An exposed loop methionine marked one edge of the site on this gammaproteobacterial glutaredoxin. Beside it lay a hydrophobic patch, bordered by charged side chains and a cysteine-bearing loop.

Target sequence: MTDKQTLVEVLTASGCGRCQKTKTLAKAVIAELNDSRVSYREINVVEEIDYAVRLGVMSTPAIALDGELVFAAPPSKAKLRQAILDRLGESSAPQDKESSTTQGKEN

Starting minibinder, 69 residues: SAEVERIMRTLSPRRRERVIESAGQLADNVIRENGLSPREARRFRDRAKDFARRLRRLAPQIEREERAN

A model of the two together, with the target as the first chain:
Amino acid sequence: MTDKQTLVEVLTASGCGRCQKTKTLAKAVIAELNDSRVSYREINVVEEIDYAVRLGVMSTPAIALDGELVFAAPPSKAKLRQAILDRLGESSAPQDKESSTTQGKEN
Amino acid sequence: SAEVERIMRTLSPRRRERVIESAGQLADNVIRENGLSPREARRFRDRAKDFARRLRRLAPQIEREERAN
């Protein structure tokens, strides 16, 4: 089917000083994960207000994963990393790594 | 966009008014919390106003369709 990806979107505004820190943090996390299934976009709420309203964003910076608002305030690197990893585990189409479903093997 | 239009169609007329207002509220919050320059704040408010104007055109169309049912 499709190669499921986790899209990380940082919602920003022009001239938002705190937004630069959050963008840098998100890019650092994505680089550290080094996983081609993770992609990144910046959403300028001034330019894309309809999308920001749809997400329910009330302030910037904020972070959405796969089109859902996950962090209404800037997270730590550890929290962002974990949220992305959780999505990758959820959206992974091949489940070879979950072959722990060993039927009939009680020992 | 089409996604916002779909959401508007599921809302009551009162809640549609609240969505229209939310664009200005988002702009106000972002300006207050992030210290945008006056120029950037004006631009953001102008975009929020333009978006709200578009929704105000859409809401009566939806209401006419609802009453026709």

All structures and outcomes here were computed, and no affinity was measured.

At the start, the binder's first helix laid E3, V4 and I7 against target D50 and R54. Its second helix and the following loop ran along target V57 to T60. From the third helix, F44 and F51 covered target V45, V46, I49 and V53. Each round was compared with the parent sequence, meaning the best design up to that point.

## Round 1: A23F and R47M

Predicted binding after A23F and R47M was weaker. Binder A23, on the second helix, had grazed target I49 and V53, while R47, on the third, had lain against target V46 and E47 and hydrogen-bonded to the V46 backbone. The variant could not be placed reliably. Crowding by the new ring or loss of the arginine's contacts could have been responsible.

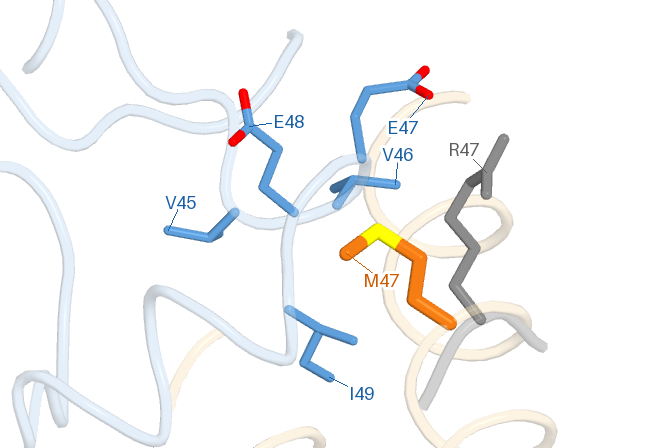
R47M overlaid on the earlier pose, with the old side chain gray, the new one orange and target V45 to I49 blue. Dashes in these pictures mark polar contacts in a single prediction; the description keeps to bonds found in a majority of the models.

## Round 2: V19F

According to the structural model, V19F greatly increased binding. Valine on the second helix had scarcely reached target V53, whereas phenylalanine packed against it. Covering that hydrophobic surface probably outweighed the loss of the salt bridge between binder E3 and target R54. V19F entered the parent sequence.

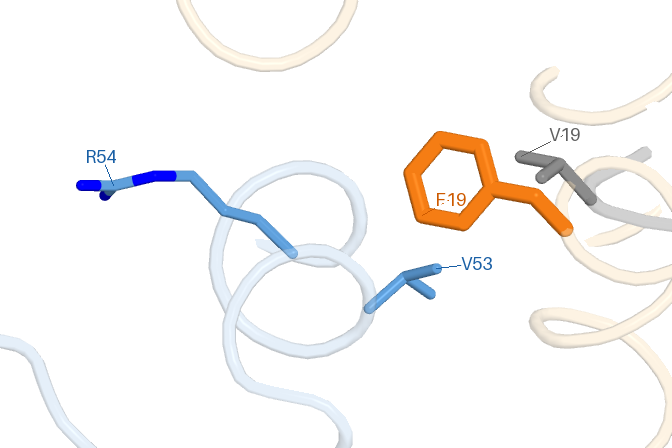
V19F beside target V53 and R54.

## Round 3: F44V

In the prediction, F44V rendered the binder far less sticky. The ring had spanned target V45, V46 and I49, but valine reached only V46. Binder R54 also lost its salt bridge to target D50, and gains elsewhere did not compensate. A short, branched side chain probably filled this hydrophobic space poorly.

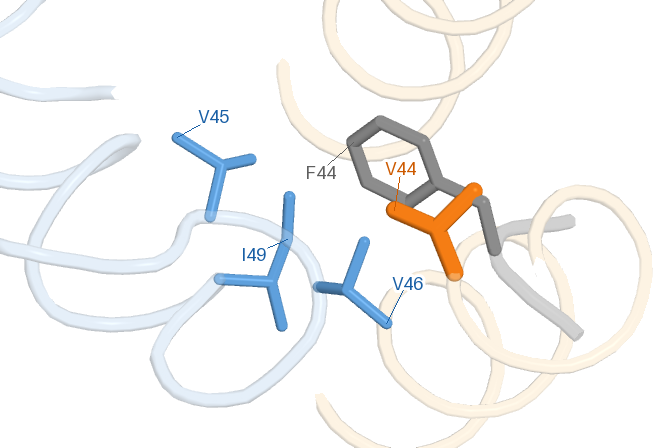
F44V with target V45, V46 and I49.

## Round 4: F44Y and F51I

Computed binding after F44Y and F51I was much weaker. In the parent sequence, F44 sat on target V45, V46 and I49, and F51 on target D50 and V53. The variant gave no trustworthy pose, and the possible cost of burying a hydroxyl could not be separated from that of removing a ring.

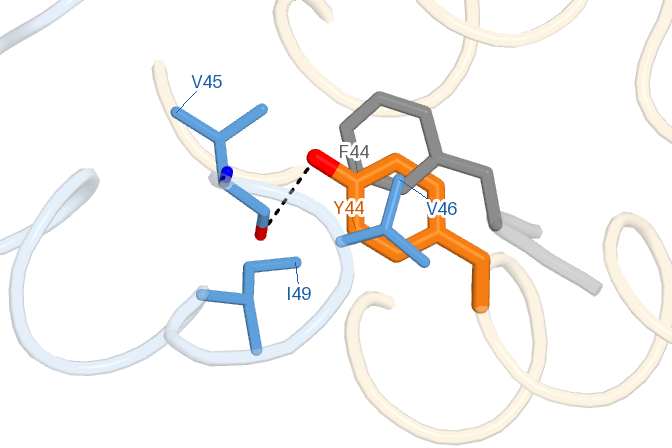
F44Y near target V45, V46 and I49.

## Round 5: L26I

The model indicated that L26I sharply decreased binding. Leucine on the second helix had rested on target V57 and M58; isoleucine kept both and added I49 and V53. However, binder E33 lost its hydrogen bond to target S59, and binder R54 its salt bridge to target D50. Branching next to the backbone may have shifted how the helix sat.

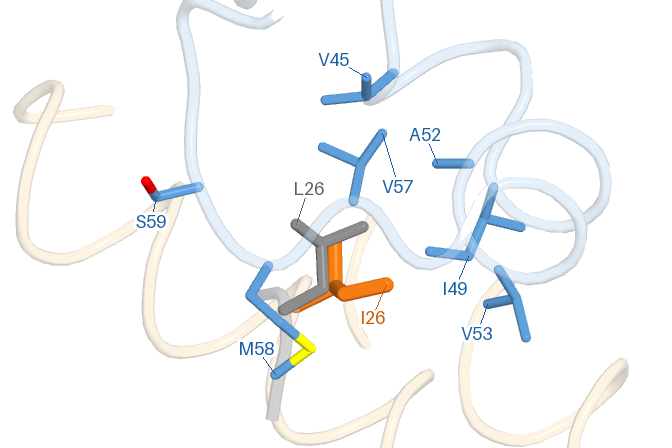
L26I among target residues including I49, V53, V57 and M58.

## Round 6: L36E

As modelled, L36E made the binder neither more nor less sticky. This loop leucine had brushed target S14, G15 and C16, and glutamate touched A13, S14 and G15 just as lightly. The position was probably exposed enough to tolerate a charge. The parent sequence stood.

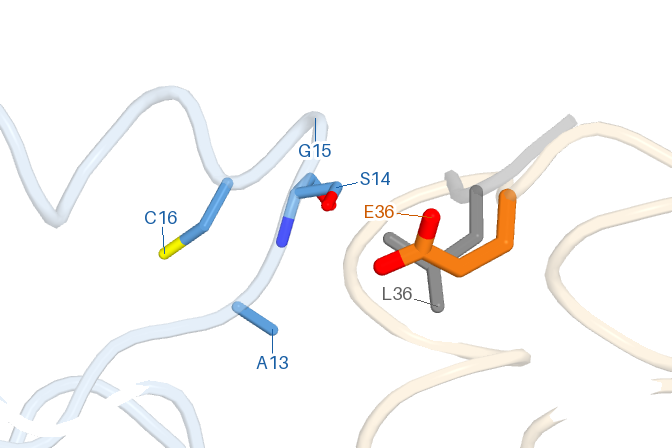
L36E alongside target A13 to C16.

## Round 7: E33K

Predicted binding after E33K was about the same. Glutamate on the second helix had formed a salt bridge with target R18 and a hydrogen bond with S59, while lysine only skimmed them. Those bonds apparently contributed little, perhaps because water competed for them, so the lost S59 bond was unlikely to explain L26I. E33 was retained.

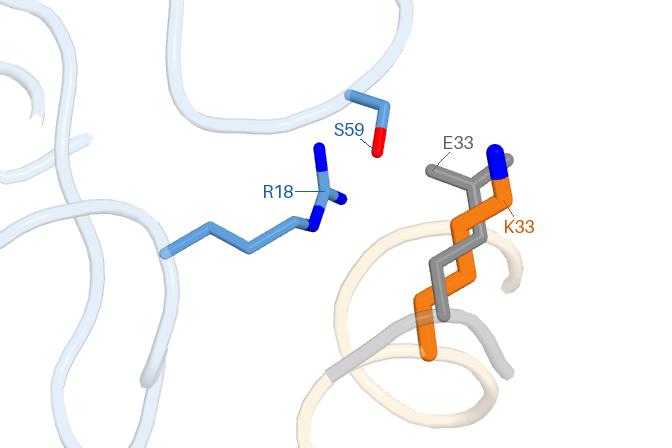
E33K with target R18 and S59.

## Round 8: L26K

According to the model, L26K greatly decreased binding. With lysine replacing the leucine that had packed against target V57 and M58, no dependable complex emerged. A charge was presumably costly to bury against these nonpolar side chains.

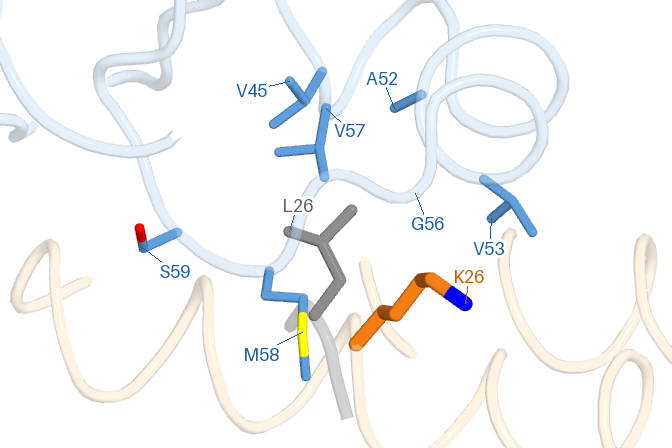
L26K near target residues including V53, V57 and M58.

## Round 9: L36M and L55Y

Together, L36M and L55Y made the binder stickier in the prediction. Methionine remained a glancing contact, now with target A13, S14 and V46. On the third helix, L55 had lacked a steady partner, but tyrosine hydrogen-bonded to target D50. Binder G35 gained a backbone hydrogen bond with target G15, and binder E3 and F19 engaged target R54. Neither mutation could be credited alone, and both were carried forward.

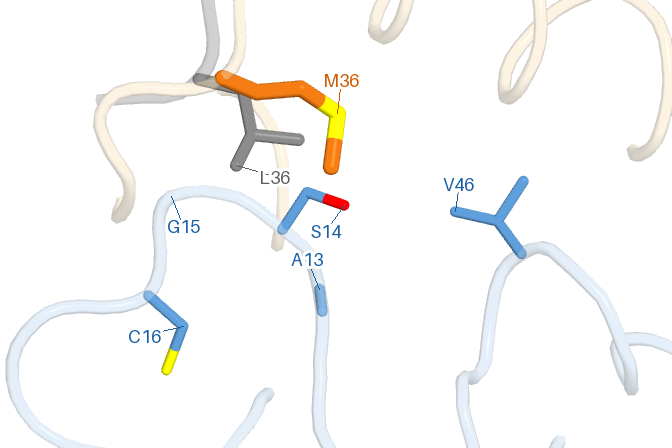
L36M beside target A13 to C16 and V46.

## Round 10: M36N and Y55R

Modelled binding after M36N and Y55R was much weaker. Asparagine replaced methionine's light touch with a hydrogen bond to the target S14 backbone, and arginine traded tyrosine's hydrogen bond for a salt bridge to target D50. Meanwhile, binder G35 let go of target G15, and F19 of target R54. The new polar pairs may not have repaid those losses and the cost of shedding water.

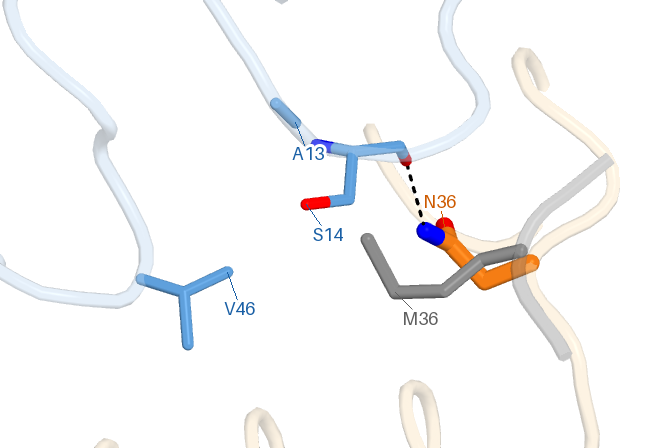
M36N with target A13, S14 and V46.

## Round 11: E66R

By the model's account, E66R left binding essentially unaffected. Neither side chain, near the end of the third helix, made lasting contact with the target, which probably explained the indifference to charge. The mutation was not kept.

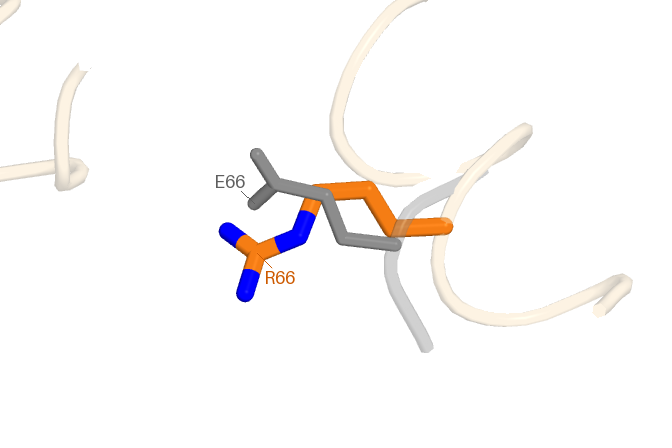
E66R, with no target residue close enough to draw.

## Round 12: I7H

I7H rendered the modelled binder stickier. Histidine packed against target R54, as isoleucine had, while binder E3 lost both its packing and its salt bridge there. An imidazole can stack against arginine's flat guanidinium group, but the contacts themselves did not explain the gain. I7H joined the parent sequence.

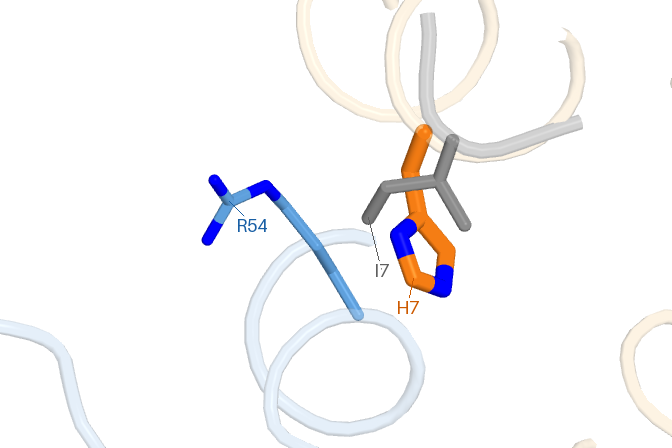
I7H beside target R54.

## Round 13: E3M

Computed binding after E3M was about the same. Glutamate by now only grazed target R54, whereas methionine lay across D50, Y51 and R54. Extra packing so near the binder's terminus may have been too exposed to matter, and E3 stayed.

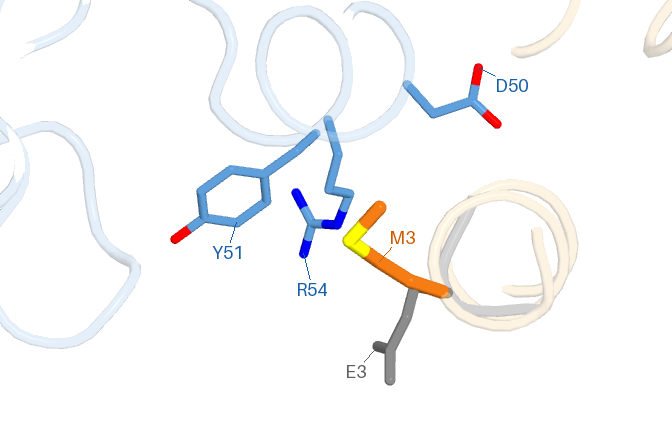
E3M with target D50, Y51 and R54.

## Round 14: F44W

According to the model, F44W had little effect on binding. Tryptophan kept target V45 and V46 and exchanged I49 for A13. The patch seemed to accept a larger ring without rewarding it, so the parent sequence was unchanged.

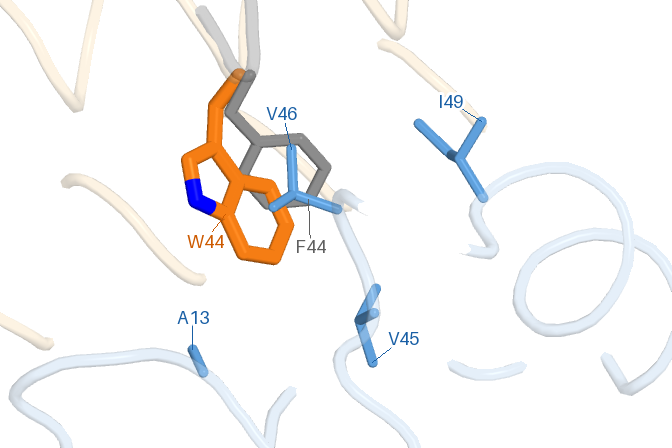
F44W among target A13, V45, V46 and I49.

## Round 15: V4I

In the prediction, V4I left the binder about as sticky as before. Isoleucine preserved valine's packing on target D50 and added R54, but the backbone of binder S1 lost its hydrogen bond to D50. These small changes may have cancelled, and V4 remained.

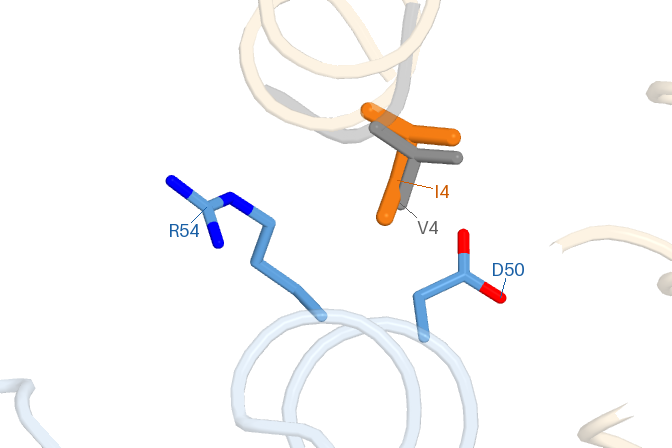
V4I beside target D50 and R54.

## Round 16: F51I

Predicted binding after F51I was far weaker. Phenylalanine had covered target D50 and V53; isoleucine touched I49 and D50, giving up V53. Contacts shifted around binder L26 and V30, and others were lost at S1 and R47, suggesting that the ring helped seat the whole interface. F51I might thus have sufficed for the drop in round 4, leaving F44Y unresolved.

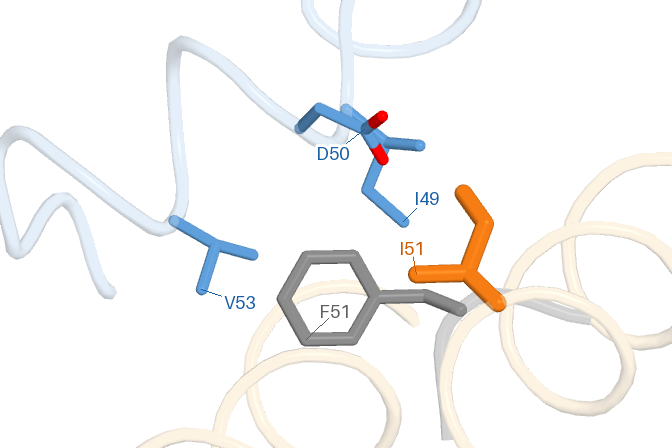
F51I with target I49, D50 and V53.

## Round 17: F44M

The model found binding largely unaffected by F44M, which was not adopted. Of the ring's partners, methionine retained only target V46, and binder V30 came off target S59. Valine had also kept only V46 yet fared far worse, so these contacts did not explain the difference. Methionine's greater length and flexibility might have.

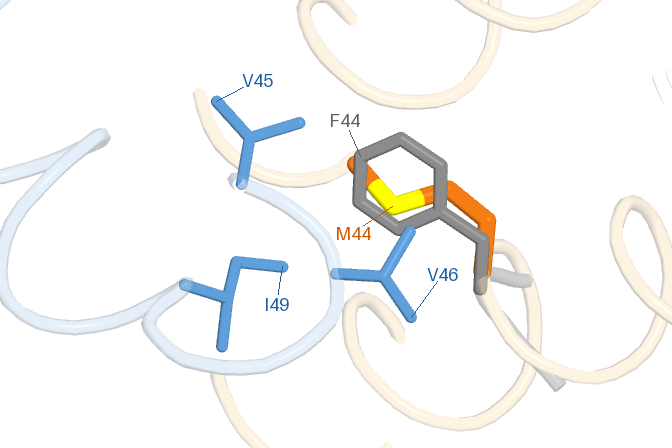
F44M near target V45, V46 and I49.

## What the predictions favored

The best design carried I7H, V19F, L36M and L55Y. It had a confidently modelled interface and was predicted to bind far better than the start.

Final sequence: SAEVERHMRTLSPRRRERFIESAGQLADNVIRENGMSPREARRFRDRAKDFARRYRRLAPQIEREERAN

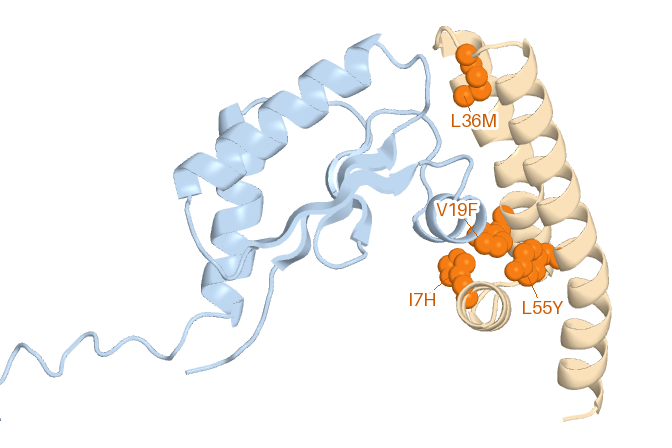
The final complex, with the target pale blue, the binder pale orange and side chains that differ from the start as orange spheres.

The predictions favored a hydrophobic core: phenylalanines at binder positions 19 and 51 against target V53, leucine at 26 against V57 and M58, and a large nonpolar residue at 44 beside V46, where phenylalanine, tryptophan and methionine did comparably. Around it, they preferred histidine at 7 against target R54, and tyrosine at 55, bonded to target D50, in combination with methionine at 36. Binder N29, N34 and R43 supplied polar contacts to target M58, T60 and E47, though their worth went untested.

Binder positions 3, 4, 33 and 66 tolerated the mutations tried without benefiting. The changes to avoid, by these predictions, were valine at 44, isoleucine at 26 or 51, lysine at 26, and the pairs A23F with R47M and M36N with Y55R. In the core, the modelled target asked for side chains of suitable size and shape as well as nonpolar character.